Scientist: How does a binder grip a surface where acidic and basic side chains lie close together, and every buried charge needs a partner? The target is a dinitrogenase iron-molybdenum cofactor biosynthesis protein from Thermodesulfobacteriota, and the binder is a nanobody, both numbered sequentially.

Target: MATGPDAADPGIAHFPTPRRYTMRIAIASTDGKSVNEHFGRTLQFWIYDLGPDGVRFVAARPVTPLSTGDPHHPFDEGRFAGIAEAIEDCRRVYCARIGDRPAAELAARGIEVVVQPGPLPAAP

Starting nanobody: QVQLVESGGGLVQAGGSLRLACIASGRIFSNYAIAWFRQAPGKEREFVAAIFWSGRRTYYGESVKGRFTISRDNAKNTVYLQMNRLKPEDTAVYFCAAGRPYYGGILEEDEVKFWGQGTQVTVSS

Modelled complex:
């Protein structure tokens, strides 16, 4: 049984595919049904486990948005840290848009950024 | 280049405690989940515990849950494994490991990118 602390995540028990073909992803979204938010402006990330059979919902994780709406506001390292904590267990984040600095910070942490507005991903 | 260094192993009586430390390079410390594995003689290496860079997400193997606690000290780039109520069956070489898990927080051995050299823990009755 591979579940330990992950037993609260409903997608792991009896999953037939090797675990390396299932990944945890974060979606910047207003409603968790599509990729429709800017990384820095989303009020929450919607967390899914993405496998060969599609996505399974894990959680919605609220964040303080990175962007204040002021284009002259410098990059807020504290707000980014809170967002990075909220998605630290994810291999990818899907968003409609993202700025260069946040994208670089995610890459440094090994989180792949996919800029792909539209439907939720169907396969890894 | 030294990437992961374990310390704190030793001989301890059953029921005792021991604290292992794993010092990681700054890049590894901030970019990977850090885990402990152990291998007893004649046995396969097994997952013990893992911690993510926030310190808030931790995972434990069933045989150690409730007895072992994993934690991190960002100022020292160090992950600790506090081992309490040790049993003779905890005797093993303990390895620090770093990787990026595909699924939740359990790090599979084939997803490990960096291994430490190992530190011996011996629990006598």
């Amino acid at each position: 049984m591979a579940t330990g602390p992950d037993a609260a995540d409903p997608g792991i028990a009896h999953f037939p595919t090797p675990r390396r073909y299932t990944m945890r992803i974060a979606i910047a979204s207003t409603d968790g049904k599509s990729v429709n938010e800017h990384f820095g402006r989303t009020l929450q990330f919607w967390i899914y486990d993405l496998g060969p059979d599609g996505v399974r919902f894990v959680a919605a994780r609220p964040v303080t948005p990175l962007s204040t709406g002021d284009p002259h506001h410098p990059f807020d390292e504290g707000r980014f840290a809170g967002i990075a904590e909220a998605i630290e267990d994810c291999r990818r984040v899907y968003c409609a848009r993202i700025g260069d600095r946040p994208a670089a910070e995610l890459a440094a942490r090994g989180i792949e950024v996919v800029v792909q507005p539209g439907p939720l991903p169907a396969a890894p | 280049q030294v990437q992961l260094v374990e310390s704190g192993g030793g001989l301890v009586q059953a029921g005792g405690s021991l604290r292992l430390a794993c010092i990681a390079s700054g890049r590894i410390f901030s970019n990977y989940a850090i885990a402990w594995f152990r291998q007893a003689p004649g046995k396969e290496r097994e997952f013990v515990a893992a911690i993510f860079w926030s310190g808030r997400r931790t995972y434990y193997g069933e045989s150690v849950k409730g007895r072992f606690t994993i934690s991190r000290d960002n100022a020292k780039n160090t992950v600790y494994l506090q081992m309490n109520r040790l049993k003779p069956e905890d005797t093993a070489v303990y390895f620090c490991a770093a990787g990026r898990p595909y699924y939740g927080g359990i790090l599979e051995e084939d997803e490990v990118k960096f291994w430490g050299q190992g530190t011996q823990v011996t629990v006598s009755s």

Colleague: All structures and binding effects here are computed estimates, not measurements. At the start, the binder's CDR2 faces the target's acidic E85, E88 and D89, while CDR3 reaches its basic R19, R20 and R91.

Scientist: Does S54D with Y103R leave binding unchanged?

Colleague: No, predicted binding falls sharply. In CDR2, S54 touches the target's E85 and hydrogen-bonds to E88. In CDR3, Y103 rests on its R19, T22 and D49. The candidate has no reliable pose. Each mutation brings a charge near like charges, so either could be responsible.

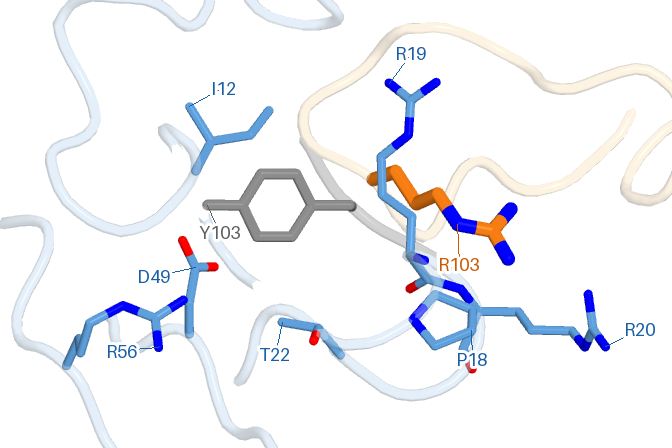
Y103R overlaid on the earlier pose near target R19, T22 and D49, with the old side chain gray, the new orange and target residues blue. In every panel, a dashed line is a polar contact in that particular model; the text goes by what most predictions agree on, which may be fewer bonds.

Scientist: Does G105M give better affinity than the baseline?

Colleague: No, predicted affinity is about equal. Neither residue at this CDR3 position holds a steady contact. The pose shifts, with binder Y59 gaining target I12 and binder Y103 losing target R19. We keep the starting design.

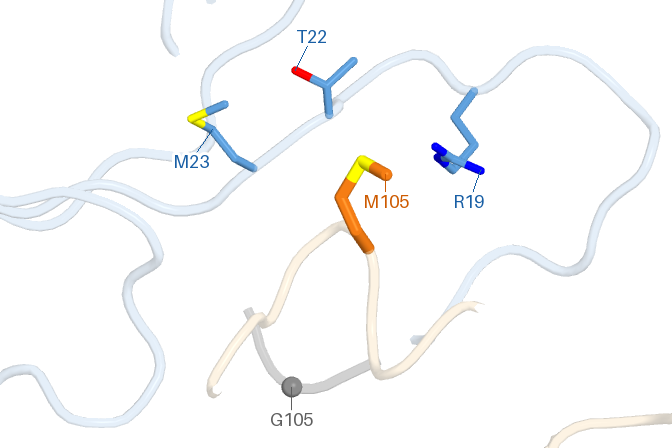
G105M near target R19, T22 and M23, with the old binder overlaid on the new pose.

Scientist: Describe how the R57G candidate binds compared with the baseline.

Colleague: Far more weakly, by prediction. Although near the target's like-charged R61, CDR2's R57 forms a salt bridge with E88, hydrogen-bonds to the E85 backbone and leans on E88 and D89. Glycine has no side chain for this, which probably explains why no dependable pose emerges.

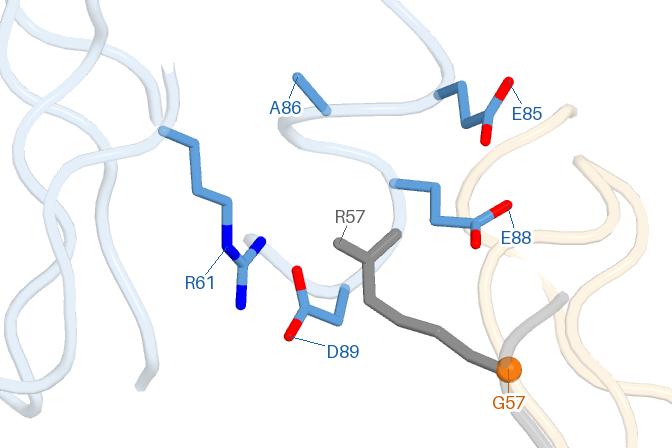
R57G overlaid on the earlier pose near target R61, E85, E88 and D89.

Scientist: Might G105F make this a weaker binder?

Colleague: Not weaker, just equivalent in the prediction. The pose moves, but the ring, like glycine and methionine, finds no lasting partner. Extra hydrophobic bulk here apparently has nothing to cover.

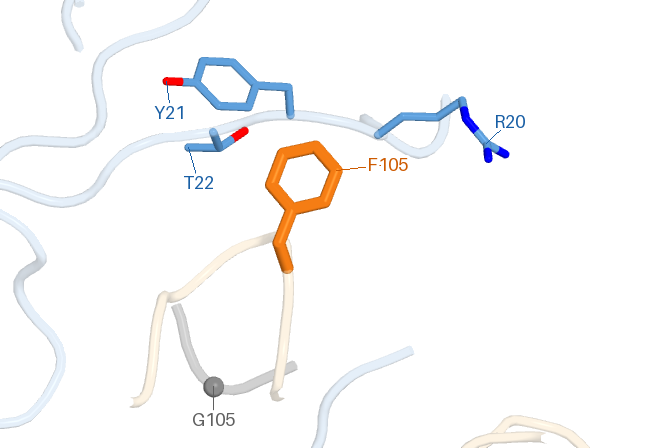
G105F near target R20, Y21 and T22, with the old binder overlaid on the new pose.

Scientist: Does Y102F leave binding unchanged?

Colleague: Yes, predicted binding is about the same. CDR3's Y102 lies against target R19, R20 and R91, whereas phenylalanine keeps only R20 in a shifted pose. The hydroxyl seems dispensable.

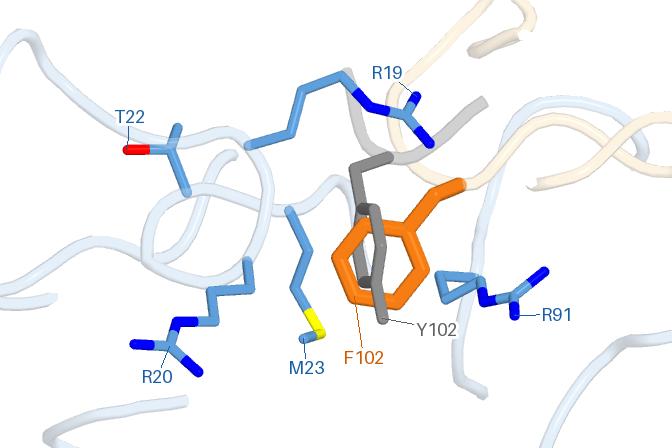
Y102F near target R19, R20 and R91.

Scientist: Does R57N with Y102F improve affinity?

Colleague: No, predicted affinity is poorer, and the pose is uncertain. Asparagine can hydrogen-bond, but lacks arginine's reach and its charge for target E88. Since Y102F alone is tolerated, R57N is the likelier cause.

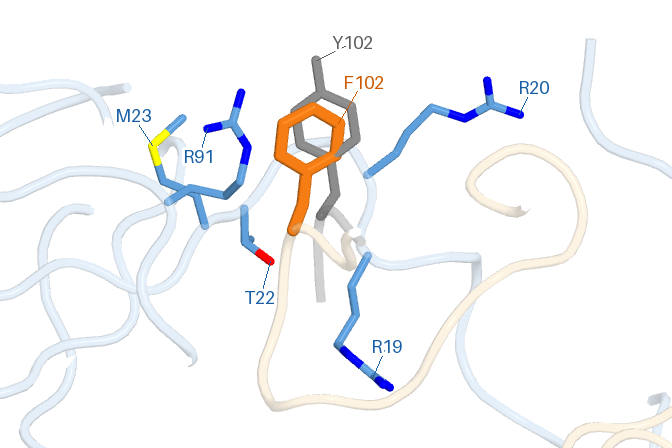
Y102F, from the paired mutations, near target R19, R20 and R91.

Scientist: How does the D110E candidate compare?

Colleague: It is predicted to bind much as the baseline does. CDR3's D110 forms a salt bridge with target R20, while the longer glutamate holds no steady contact as the pose shifts. That bridge may contribute little.

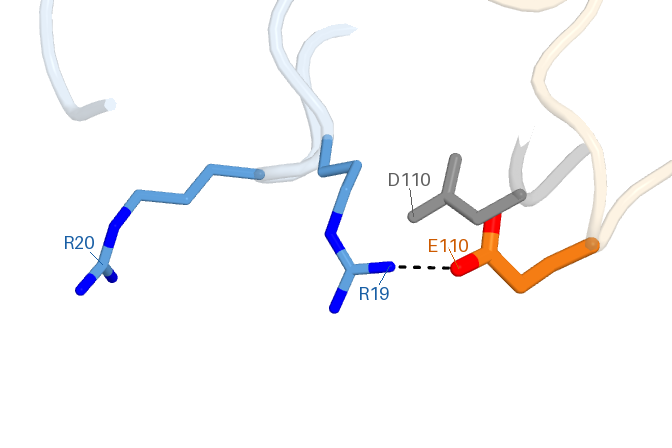
D110E near target R19 and R20.

Scientist: I wonder whether R100Y weakens binding.

Colleague: Predicted binding is equivalent. CDR3's R100 touches target G110, and tyrosine, in a shifted pose, covers R109 too. The added contact brings no clear benefit, so the baseline stays.

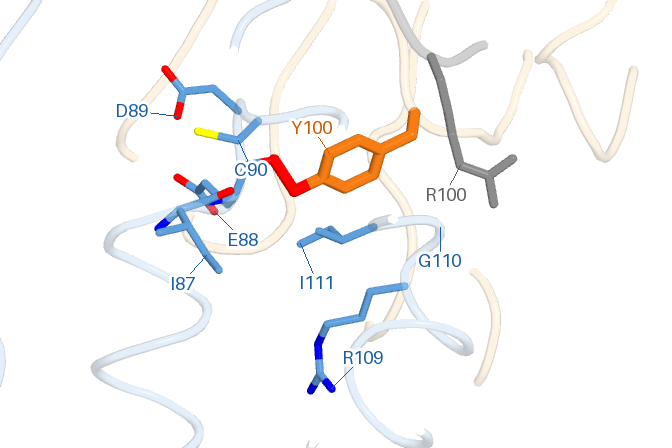
R100Y near target R109, G110 and I111.

Scientist: Is binding unchanged by N31L?

Colleague: Yes, essentially unchanged in the prediction. CDR1's N31 only grazes target A108 and R109. Leucine settles against R109 as the pose moves, but this contact seems too peripheral to matter.

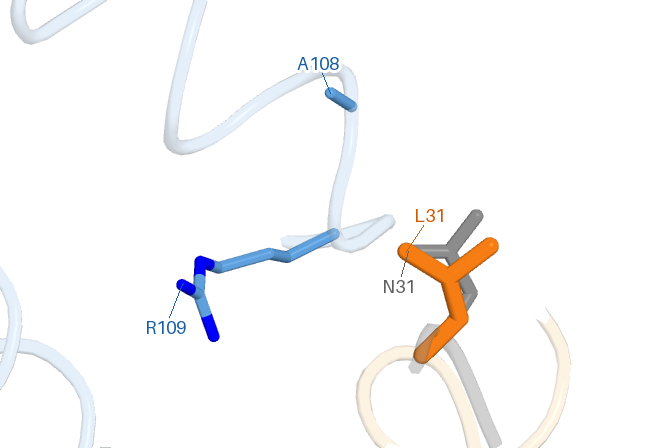
N31L near target A108 and R109.

Scientist: Does R57L with D110E give better affinity?

Colleague: No, predicted affinity is poorer, with no trustworthy pose. Leucine offers nonpolar bulk but cannot replace arginine's bonds to target E85 and E88. D110E alone makes little difference, which points toward position 57.

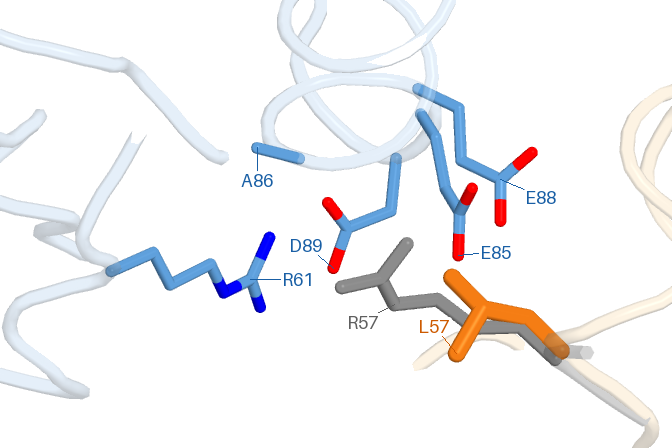
R57L overlaid on the earlier pose near target R61, E85, E88 and D89.

Scientist: Describe binding with R57A and Y102N together.

Colleague: It is predicted to be far weaker, and the pose is unresolved. Alanine cannot bridge to target E88, and asparagine removes the ring that lies against target R19, R20 and R91. Their shares of the loss cannot be separated.

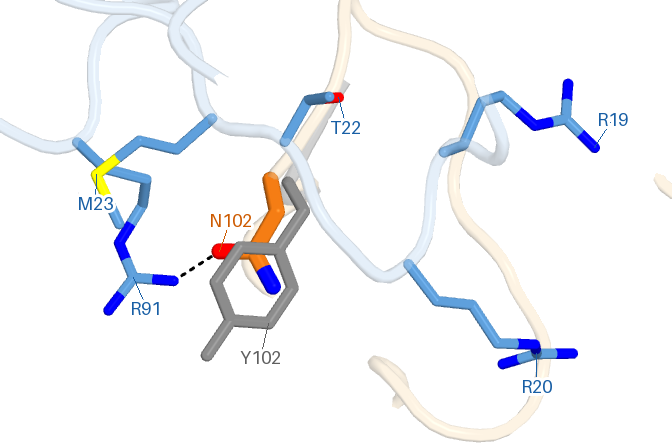
Y102N near target R19, R20 and R91.

Scientist: Could you tell me whether R57Y makes a weaker binder?

Colleague: Yes, a weaker one by prediction, again without a reliable pose. Tyrosine supplies size and a hydrogen-bond donor but no charge. Every replacement so far is neutral, suggesting that the target's acidic patch wants a long cation.

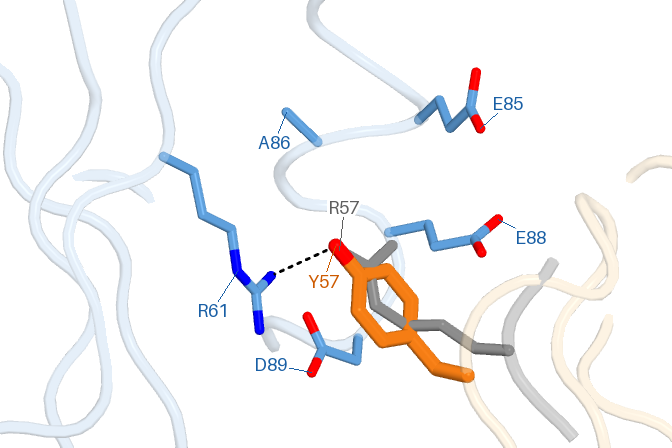
R57Y near target R61, E85, E88 and D89.

Scientist: Does Y102R with G104V leave binding unchanged?

Colleague: No, predicted binding rises greatly, and this becomes the baseline. In CDR3, G104 only brushes target R24, whereas V104 rests on T22 and R24 and makes a backbone-to-backbone hydrogen bond with T22. R102 gives up target R19 and R20 but stays against R91 despite their like charges. The pose shifts, and binder Y103 trades target R19 for Y21. Valine favors an extended backbone, which may help the pairing, but this candidate cannot divide the credit.

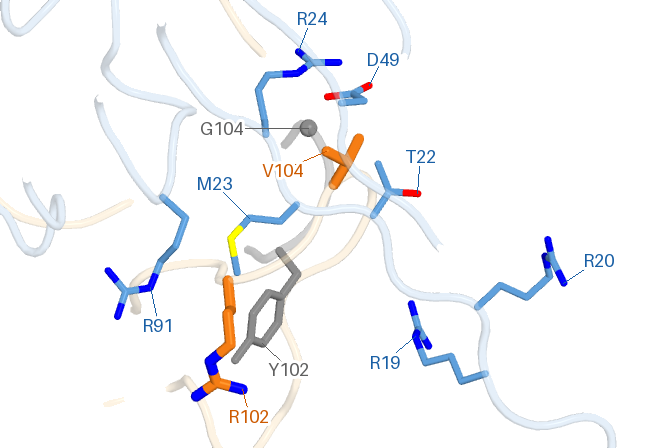
Y102R and G104V near target T22, M23, R24 and R91.

Scientist: Does E108F give better affinity than this baseline?

Colleague: Yes, predicted affinity is much better, so it carries forward. This CDR3 position exchanges a salt bridge with target R19 for contact with Y21. Burying two aromatic faces plausibly pays more than an ion pair competing with water.

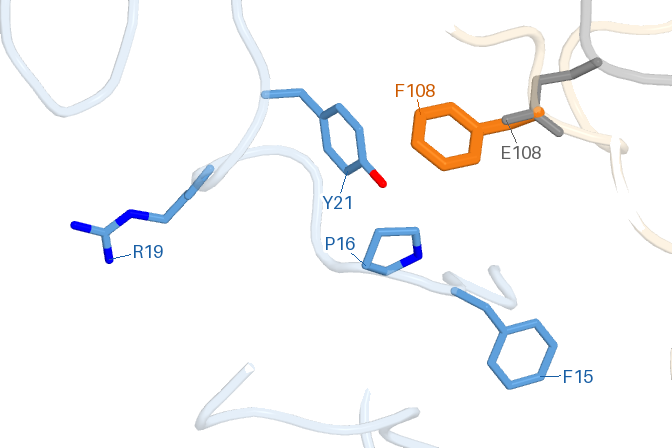
E108F near target F15, R19 and Y21.

Scientist: How does the F108Y candidate bind by comparison?

Colleague: More weakly, the prediction says. Tyrosine lies against target R19 instead of Y21, and binder I106 loses Y21 too. The hydroxyl may draw the ring toward polar surroundings, breaking up the nonpolar cluster. F108 stays.

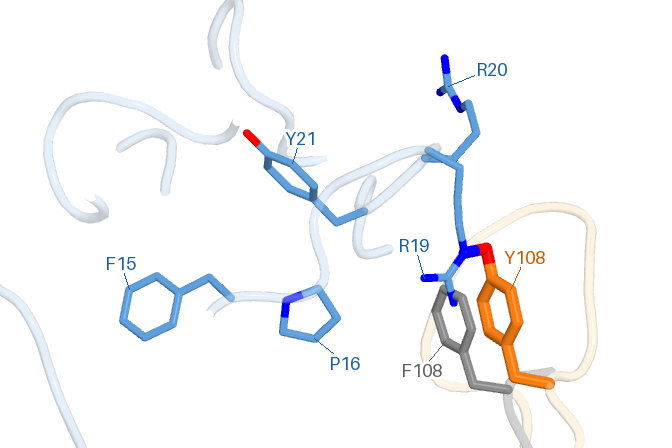
F108Y near target R19, R20 and Y21.

Scientist: Might R100W weaken binding?

Colleague: Not weaker; it is predicted to be stronger, and becomes the baseline. R100 by now touches target R109 and G110 and hydrogen-bonds to the A108 backbone. Tryptophan loses that bond but keeps both contacts, and binder N31 gains R109. Its broad ring may cover this surface better. Tyrosine's lack of effect could reflect its smaller ring or the earlier background.

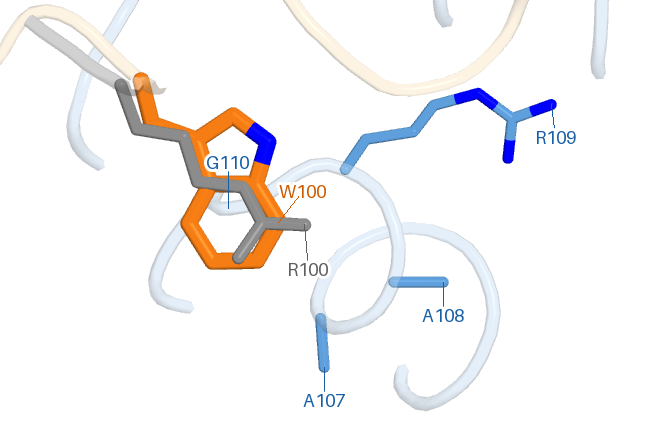
R100W near target A108, R109 and G110.

Scientist: Does W100R with V104G leave binding unchanged?

Colleague: No, predicted binding drops steeply, so the baseline stands. R100 hydrogen-bonds to the backbones of target A108 and R109, but G104 loses the bond to T22 and only skims R24 and D89. In the shifted pose, binder R102 pairs with the target's R24 backbone, binder Y103 leaves target Y21 for D49 and R56, and binder N31 loses R109. The drop exceeds the gain from R100W alone, suggesting that V104 matters too.

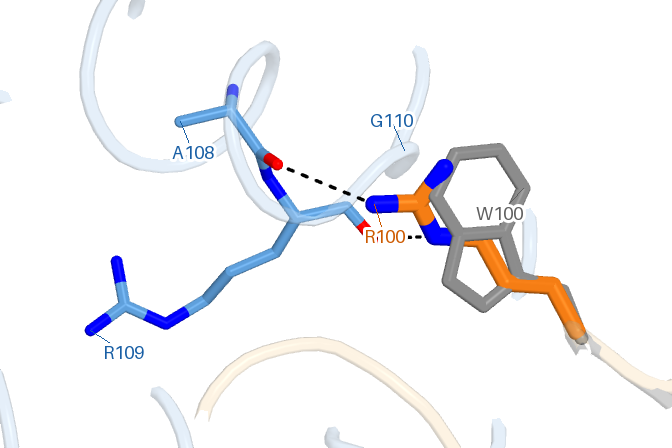
W100R near target A108, R109 and G110, with the old binder overlaid on the new pose.

Scientist: Which design is best overall?

Colleague: The one carrying R100W, Y102R, G104V and E108F. It is predicted to bind far better than the start, with a confidently modelled interface.

Final nanobody: QVQLVESGGGLVQAGGSLRLACIASGRIFSNYAIAWFRQAPGKEREFVAAIFWSGRRTYYGESVKGRFTISRDNAKNTVYLQMNRLKPEDTAVYFCAAGWPRYVGILFEDEVKFWGQGTQVTVSS

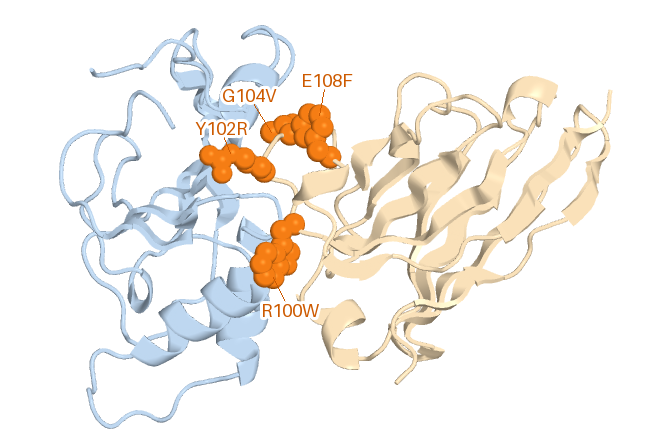
The final complex, with the target pale blue, the binder pale orange and side chains that differ from the start as orange spheres.

Scientist: So what does this target want from a binder?

Colleague: The predictions favor two kinds of chemistry. At the target's acidic E85, E88 and D89, keep the binder's R57, supported by R56, the small polar S54 and the aromatic F52 and W53. Along the target's Y21 to R24, they favor phenylalanine at binder position 108, joining Y103 and I106 around Y21, and valine at 104 with its backbone paired to T22. R102 accompanies that valine, though its own contribution is unresolved. Tryptophan at 100 suits target R109 and G110.

Avoid neutral replacements for R57, glutamate or tyrosine at 108, and the S54D and Y103R pair, and be wary of glycine at 104. Extra bulk at 31 or 105 brings no predicted gain in the starting design.